# Side-chain substitutions in a minibinder against SdhE

A binder to this site on SdhE, an FAD assembly factor from Pseudomonadota, faces two kinds of surface: helices that mix nonpolar and charged side chains, and an extended C-terminal segment with exposed backbone. It must cover the nonpolar groups without stranding polar ones away from water.

Target sequence: MHDDLQIRRRRAAYRAAHRGTKEMDIVLGRYADAHLESMTAEALTLFEELLAEADPVITRWFTAGTDGEEAGQLTGLVADLRAFHGLEHGVSGVFLETR

Starting 79-residue minibinder: MSMEEEMRRKIRRIIEEAPPEDRERLEEFLRNFEAFMEQVRGRKVDHIGLLEARNSKGKPVYVVMVEVGDQLYFFFVNL

This is the structural model for those sequences.
Amino acid sequence: MHDDLQIRRRRAAYRAAHRGTKEMDIVLGRYADAHLESMTAEALTLFEELLAEADPVITRWFTAGTDGEEAGQLTGLVADLRAFHGLEHGVSGVFLETR
Amino acid sequence: MSMEEEMRRKIRRIIEEAPPEDRERLEEFLRNFEAFMEQVRGRKVDHIGLLEARNSKGKPVYVVMVEVGDQLYFFFVNL
Repeated sequence: MHDDLQIRRRRAAYRAAHRGTKEMDIVLGRYADAHLESMTAEALTLFEELLAEADPVITRWFTAGTDGEEAGQLTGLVADLRAFHGLEHGVSGVFLETR
Repeated sequence: MSMEEEMRRKIRRIIEEAPPEDRERLEEFLRNFEAFMEQVRGRKVDHIGLLEARNSKGKPVYVVMVEVGDQLYFFFVNL
């Protein structure tokens, strides 16, 4: 297996943007676009693990959060993803502009 | 039918099927969506989507995603 960090980043970017729904393409793809170049190798490993999860699982974690139990070491990354999109604020919708 | 009207109808169905104790918060969620759509009237809306899941209490969480140009906006209610 090739462990070149740039190859891994490009693969992760592709995987993030090519999911099973338009919503998850956008959610994960934009997060990847903003963060992949600055991820350490350790952070990228966690991101690759998140991308390996089934779409229904990632969608549930993004939509409802991981207050449950099942995300394990991915809990922090899911929290970051939700924060990037503004989902952790308030009871009602929060406007978050992303680039 | 427009994406906006289609989403409004989805949220209304959610409200109609919801337990009475959840309806006020869902009505507020609908009002927030409608207020936002008025704020962006005339701008290019590329996508409106709905995500649904269950929280740790077994209750629904709804997230509406609106893509306006290259900007992305989210509205949510965690019941």

All structures and effects on binding were computed, not measured. Each mutant was made from, and compared with, the best design so far, called the template.

## L51A/F75A

L51A/F75A was predicted to destabilize the complex severely. In the binder's first strand, Leu51 had rested against target Glu23, Phe62 and Thr63, whereas alanine only grazed Thr59 and Thr63. In the third strand, Ala75 still reached target Phe95 and added Gly93 and Val94. Lost leucine packing was a plausible cause, although the substitutions were not separated.

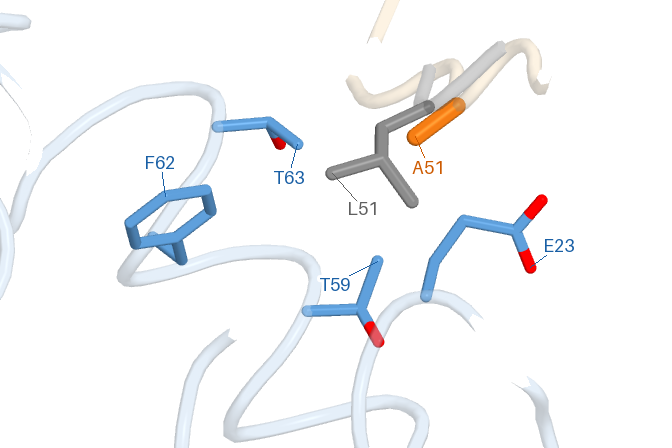
L51A, with the old side chain gray, the new one orange, and target Glu23, Thr59, Phe62 and Thr63 blue. Only one of the repeated predictions is pictured each time, with dashes for its possible hydrogen bonds; only those that persist from model to model count as bonds in the text.

## F74T

Predicted binding improved with F74T, which became the template. The third-strand phenylalanine had lain among target Val27, Phe62, His85 and Leu87; threonine instead hydrogen-bonded to the His85 backbone. Binder His47 and Val63 gained contacts with target Ile26 and Leu87, respectively, suggesting that a smaller residue let the sheet settle closer.

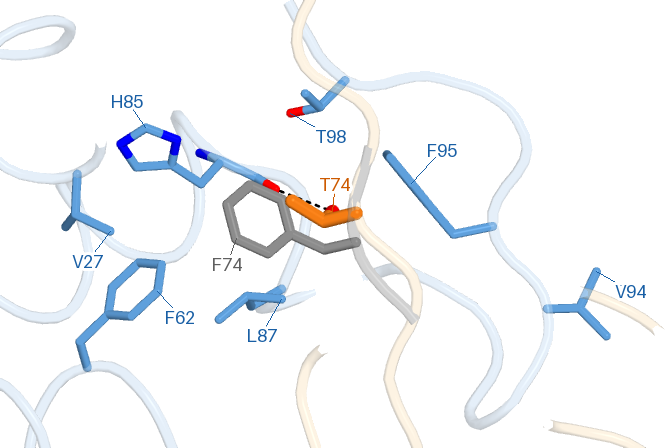
F74T among target Val27, Phe62, His85 and Leu87.

## G49A/A53M

G49A/A53M was expected to hurt binding greatly. In the template's first strand, Gly49 had skimmed target Glu23, and Ala53 had fitted against target Arg60 and Thr63. Added bulk may have crowded these helices, but the mutant could not be placed reliably, leaving the cause uncertain.

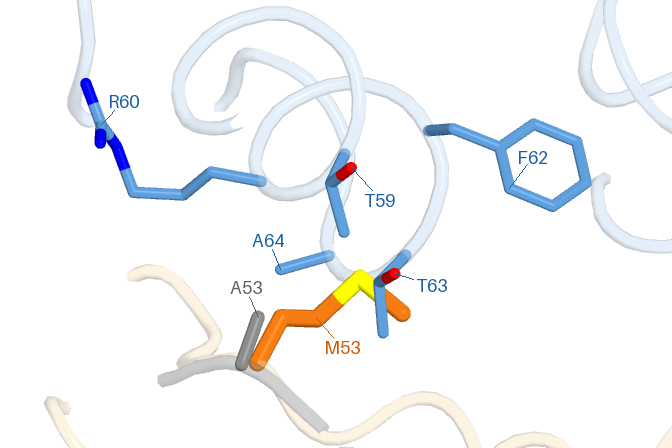
A53M, overlaid on the template's pose, near target Arg60 and Thr63.

## E28L/M65L

E28L/M65L was predicted to stabilize the complex and was carried forward. Second-strand Met65 had spanned target Glu23, Ile26 and Val27, while leucine kept only Glu23. Leu28, in the binder's second helix, made no lasting contact. Binder Glu67 lost its salt bridge to target Arg30, but binder Leu72 gained a backbone hydrogen bond with target Glu97. Better strand pairing may explain the gain, which could be assigned to neither substitution alone.

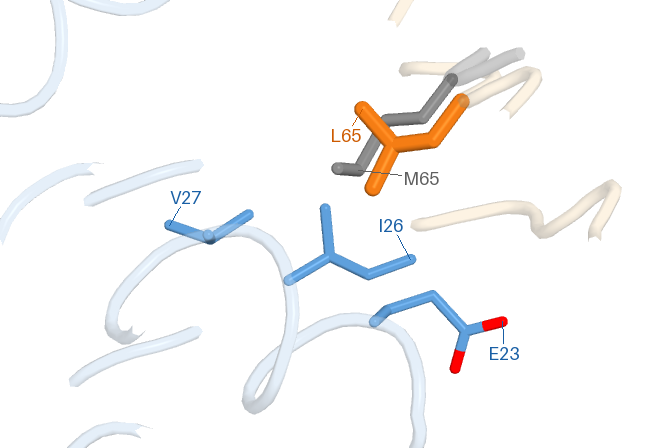
M65L beside target Glu23, Ile26 and Val27.

## E67R/F75I

Predicted binding was essentially unchanged by E67R/F75I, and the template was kept. Second-strand Arg67 met target Ile26 as glutamate had, although it brought a like charge near target Lys22. Binder Ile75 preserved the contact with target Val94, which apparently did not require a ring.

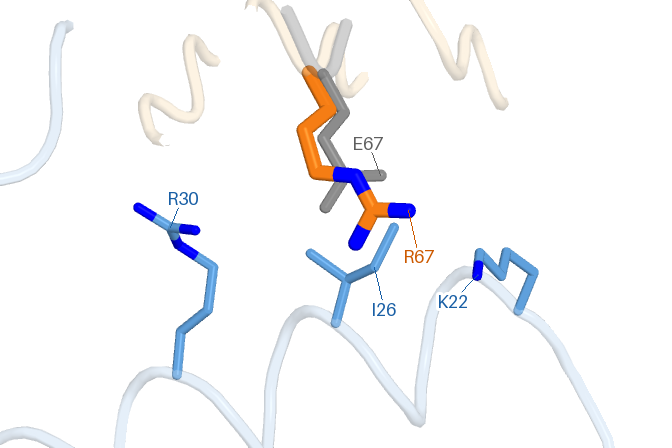
E67R near target Lys22, Ile26 and Arg30.

## Q71D/N78Q

Q71D/N78Q was expected neither to help nor to hurt, and was set aside. At one end of the third strand, Asp71 maintained glutamine's contact with target Leu96. At the other, Gln78 lost asparagine's packing and backbone hydrogen bond with target Val91, suggesting that this attachment contributed little.

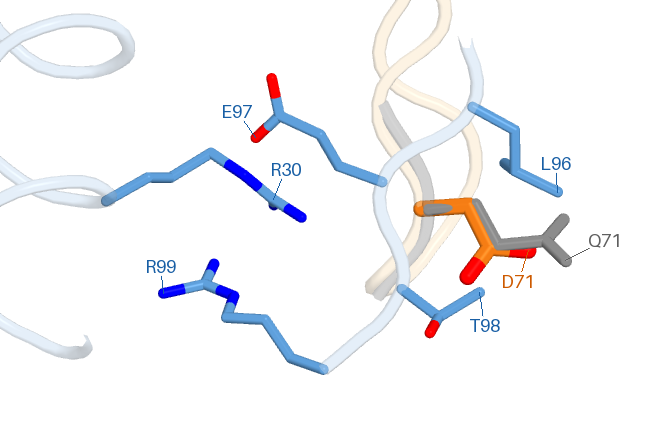
Q71D near target Leu96, Glu97 and Thr98.

## A35R/Q71L

A35R/Q71L left predicted binding about level and was not retained. Binder position 35, in the second helix, had no persistent target partner as either residue. Binder Leu71 reached target Thr98 as well as Leu96, but the extra contact brought no evident benefit.

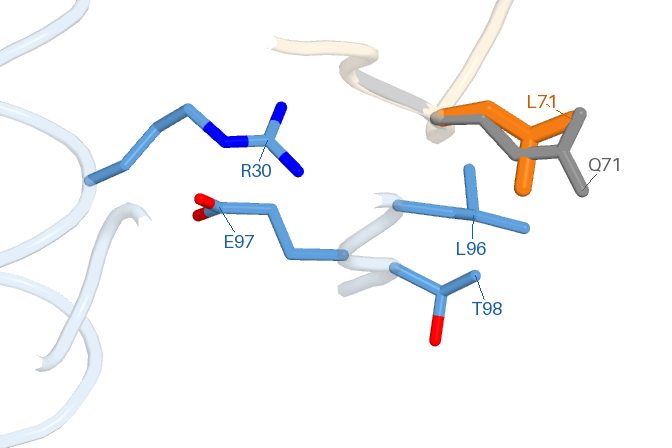
Q71L beside target Leu96 and Thr98.

## F36V/L65V

F36V/L65V was expected to help binding and became the template. In the second helix, Val36 engaged target Val94, whereas phenylalanine had lacked a steady partner. Binder Val65 only brushed target Glu23 and Val27, while binder Val63 gained target Thr63 and binder Tyr73 gained target Val94. Valine favors strands, and smaller side chains may have eased the fit, but the individual contributions remained unresolved.

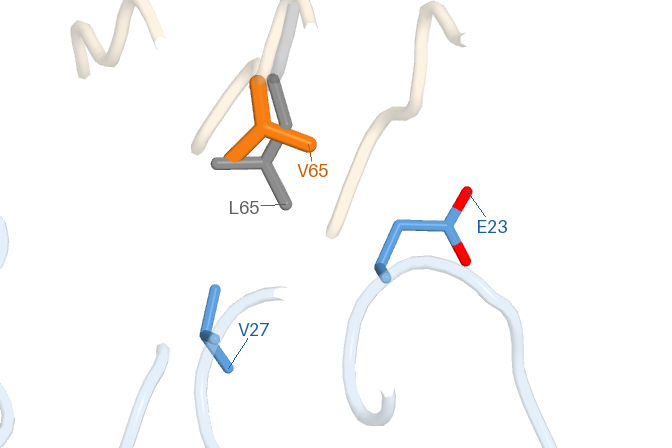
L65V facing target Glu23 and Val27.

## L28F/L51K

Predicted binding was sharply reduced by L28F/L51K, and no dependable pose emerged. Binder Leu28 had only grazed target Ser92, whereas Leu51 had nestled against target Glu23, Phe62 and Thr63. Burying lysine's charge there may have cost more than pairing with Glu23 could repay, although this mutant alone could not separate the substitutions.

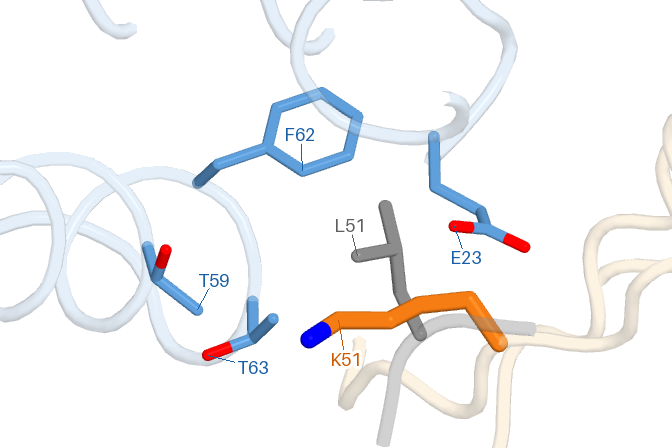
L51K with target Glu23, Phe62 and Thr63.

## L72R

L72R was predicted to destabilize the complex strongly. Third-strand Leu72 had lain against target Ile26, Arg30 and Glu97 while pairing with the Glu97 backbone. The mutant's placement was uncertain, but arginine would presumably disrupt this packing and bring positive charge close to Arg30.

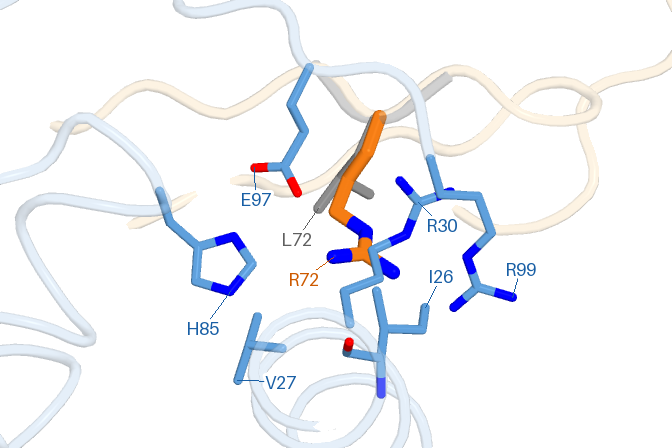
L72R, overlaid on the template's pose, near target Ile26, Arg30 and Glu97.

## L28F

L28F alone made no appreciable difference to predicted binding and was not kept. Like leucine, the binder's phenylalanine scarcely reached target Ser92. This tolerance pointed to L51K as the damaging half of the earlier pair.

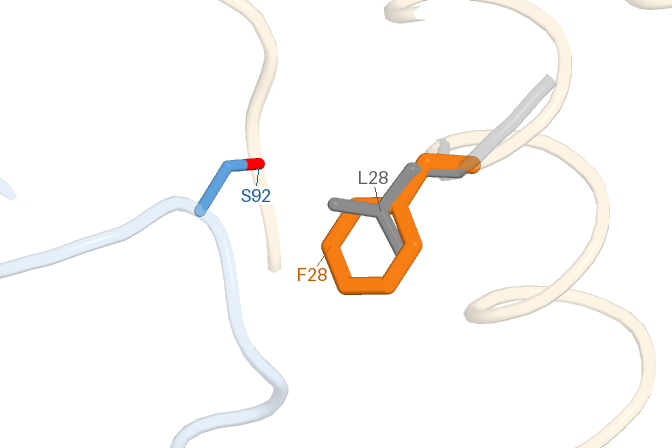
L28F near target Ser92.

## L72S/Y73W

With L72S/Y73W, predicted binding fell steeply. Binder Ser72 kept the backbone hydrogen bond to target Glu97 but lost leucine's packing against Ile26, Arg30 and Glu97. Binder Trp73 met target Val94 and Leu96 just as tyrosine had. The missing leucine was therefore the likelier cause, although a cost from tryptophan's bulk could not be excluded.

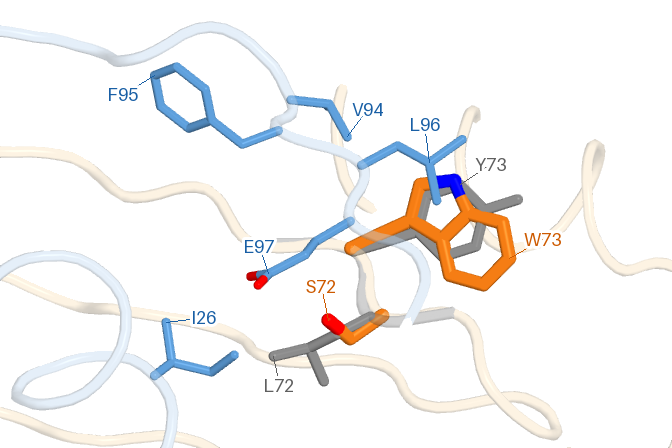
L72S/Y73W, with the template overlaid on the mutant's pose, near target Ile26, Val94, Leu96 and Glu97.

## F76S

F76S was predicted to be roughly neutral, so the template stood. Third-strand Phe76 had contacted Leu87 and Ser92 in the target's loop. Serine gave up that packing but hydrogen-bonded to Ser92, suggesting that the ring was dispensable.

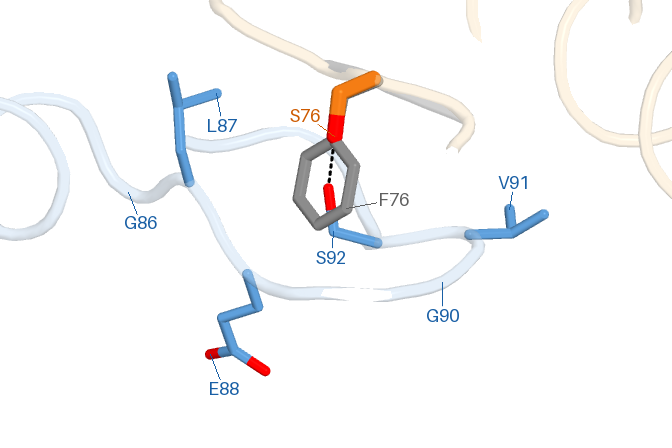
F76S beside target Leu87 and Ser92.

## E52N/T74Y

E52N/T74Y was expected to hurt binding severely. First-strand position 52 remained at the fringe of target Thr63. Binder Tyr74 added packing with target Phe62, His85 and Phe95 and a hydrogen bond to His85, yet binder Val36 and Tyr73 lost target Val94, and binder His47 lost target Ile26. Although not isolated, the ring plausibly displaced its neighbors, consistent with the result for F74T.

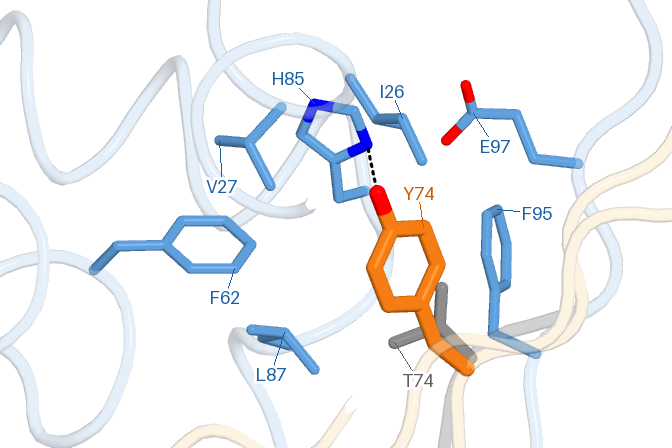
T74Y among target Phe62, His85 and Phe95.

## R54Q/F76I

Predicted binding held steady with R54Q/F76I, which was not adopted. First-strand position 54 stayed marginal to target Ala64. Binder Ile76 retained target Leu87 but lost Ser92, again suggesting a permissive position.

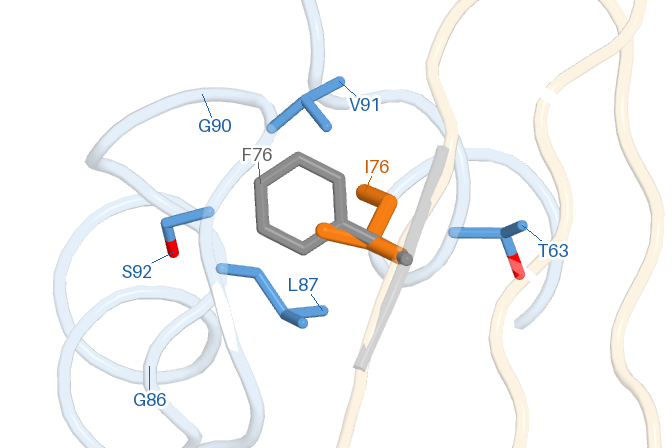
F76I near target Leu87 and Ser92.

## L50I/L72M

L50I/L72M left the predicted stability of the complex much as it was, and the template was retained. First-strand Ile50, like leucine, made only glancing contact with target Glu23. Binder Met72 reproduced the packing with target Ile26, Arg30 and Glu97 and the backbone pairing, suggesting that another long nonpolar chain could serve.

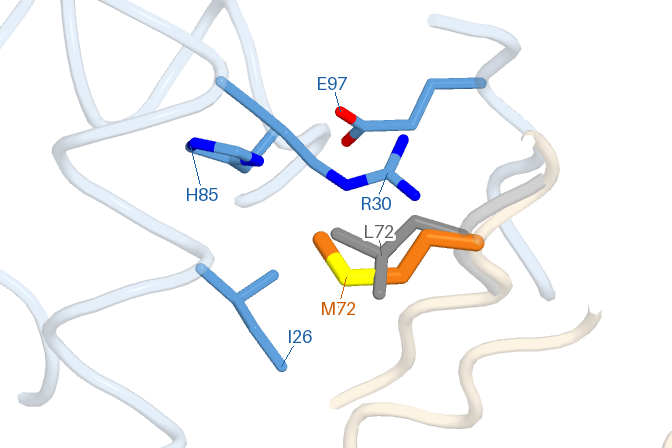
L72M against target Ile26, Arg30 and Glu97.

## The final design and the preferences of the site

The best design carried E28L/F36V/M65V/F74T, and its predicted binding was greatly improved over the start.

Final sequence: MSMEEEMRRKIRRIIEEAPPEDRERLELFLRNFEAVMEQVRGRKVDHIGLLEARNSKGKPVYVVVVEVGDQLYTFFVNL

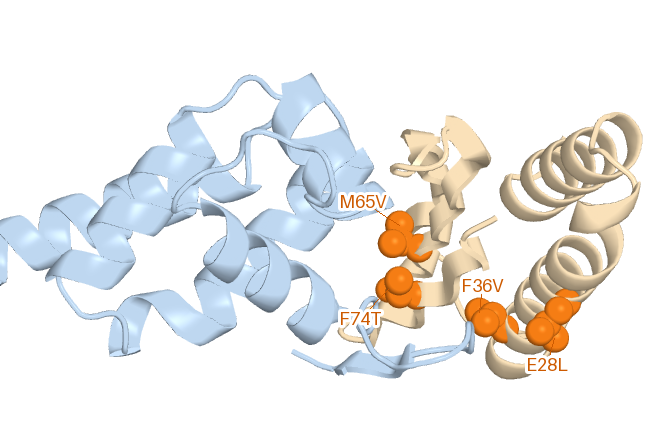
The final complex, with the target pale blue, the binder pale orange and the E28L/F36V/M65V/F74T side chains as orange spheres.

The confidently modelled interface had two parts. Binder His47, Leu51, Ala53, Val61 and Val63 covered the target's helices. The third strand paired with the target's C-terminal segment, the backbones of binder Asp70, Leu72 and Thr74 bonding to target Arg99, Glu97 and Phe95, respectively, while binder Val36, Tyr73 and Phe75 gathered around target Val94.

The predictions favored leucine at binder position 51, leucine or methionine at 72, and compact threonine at 74. Valines at 36 and 65 were favored as a pair, as was keeping Gly49 and Ala53 small, whereas positions 28, 71 and 76 tolerated varied side chains. They argued against shortening or placing positive charge at 51 or 72, enlarging 49 and 53 together, and putting an aromatic ring at 74, even when it added local contacts.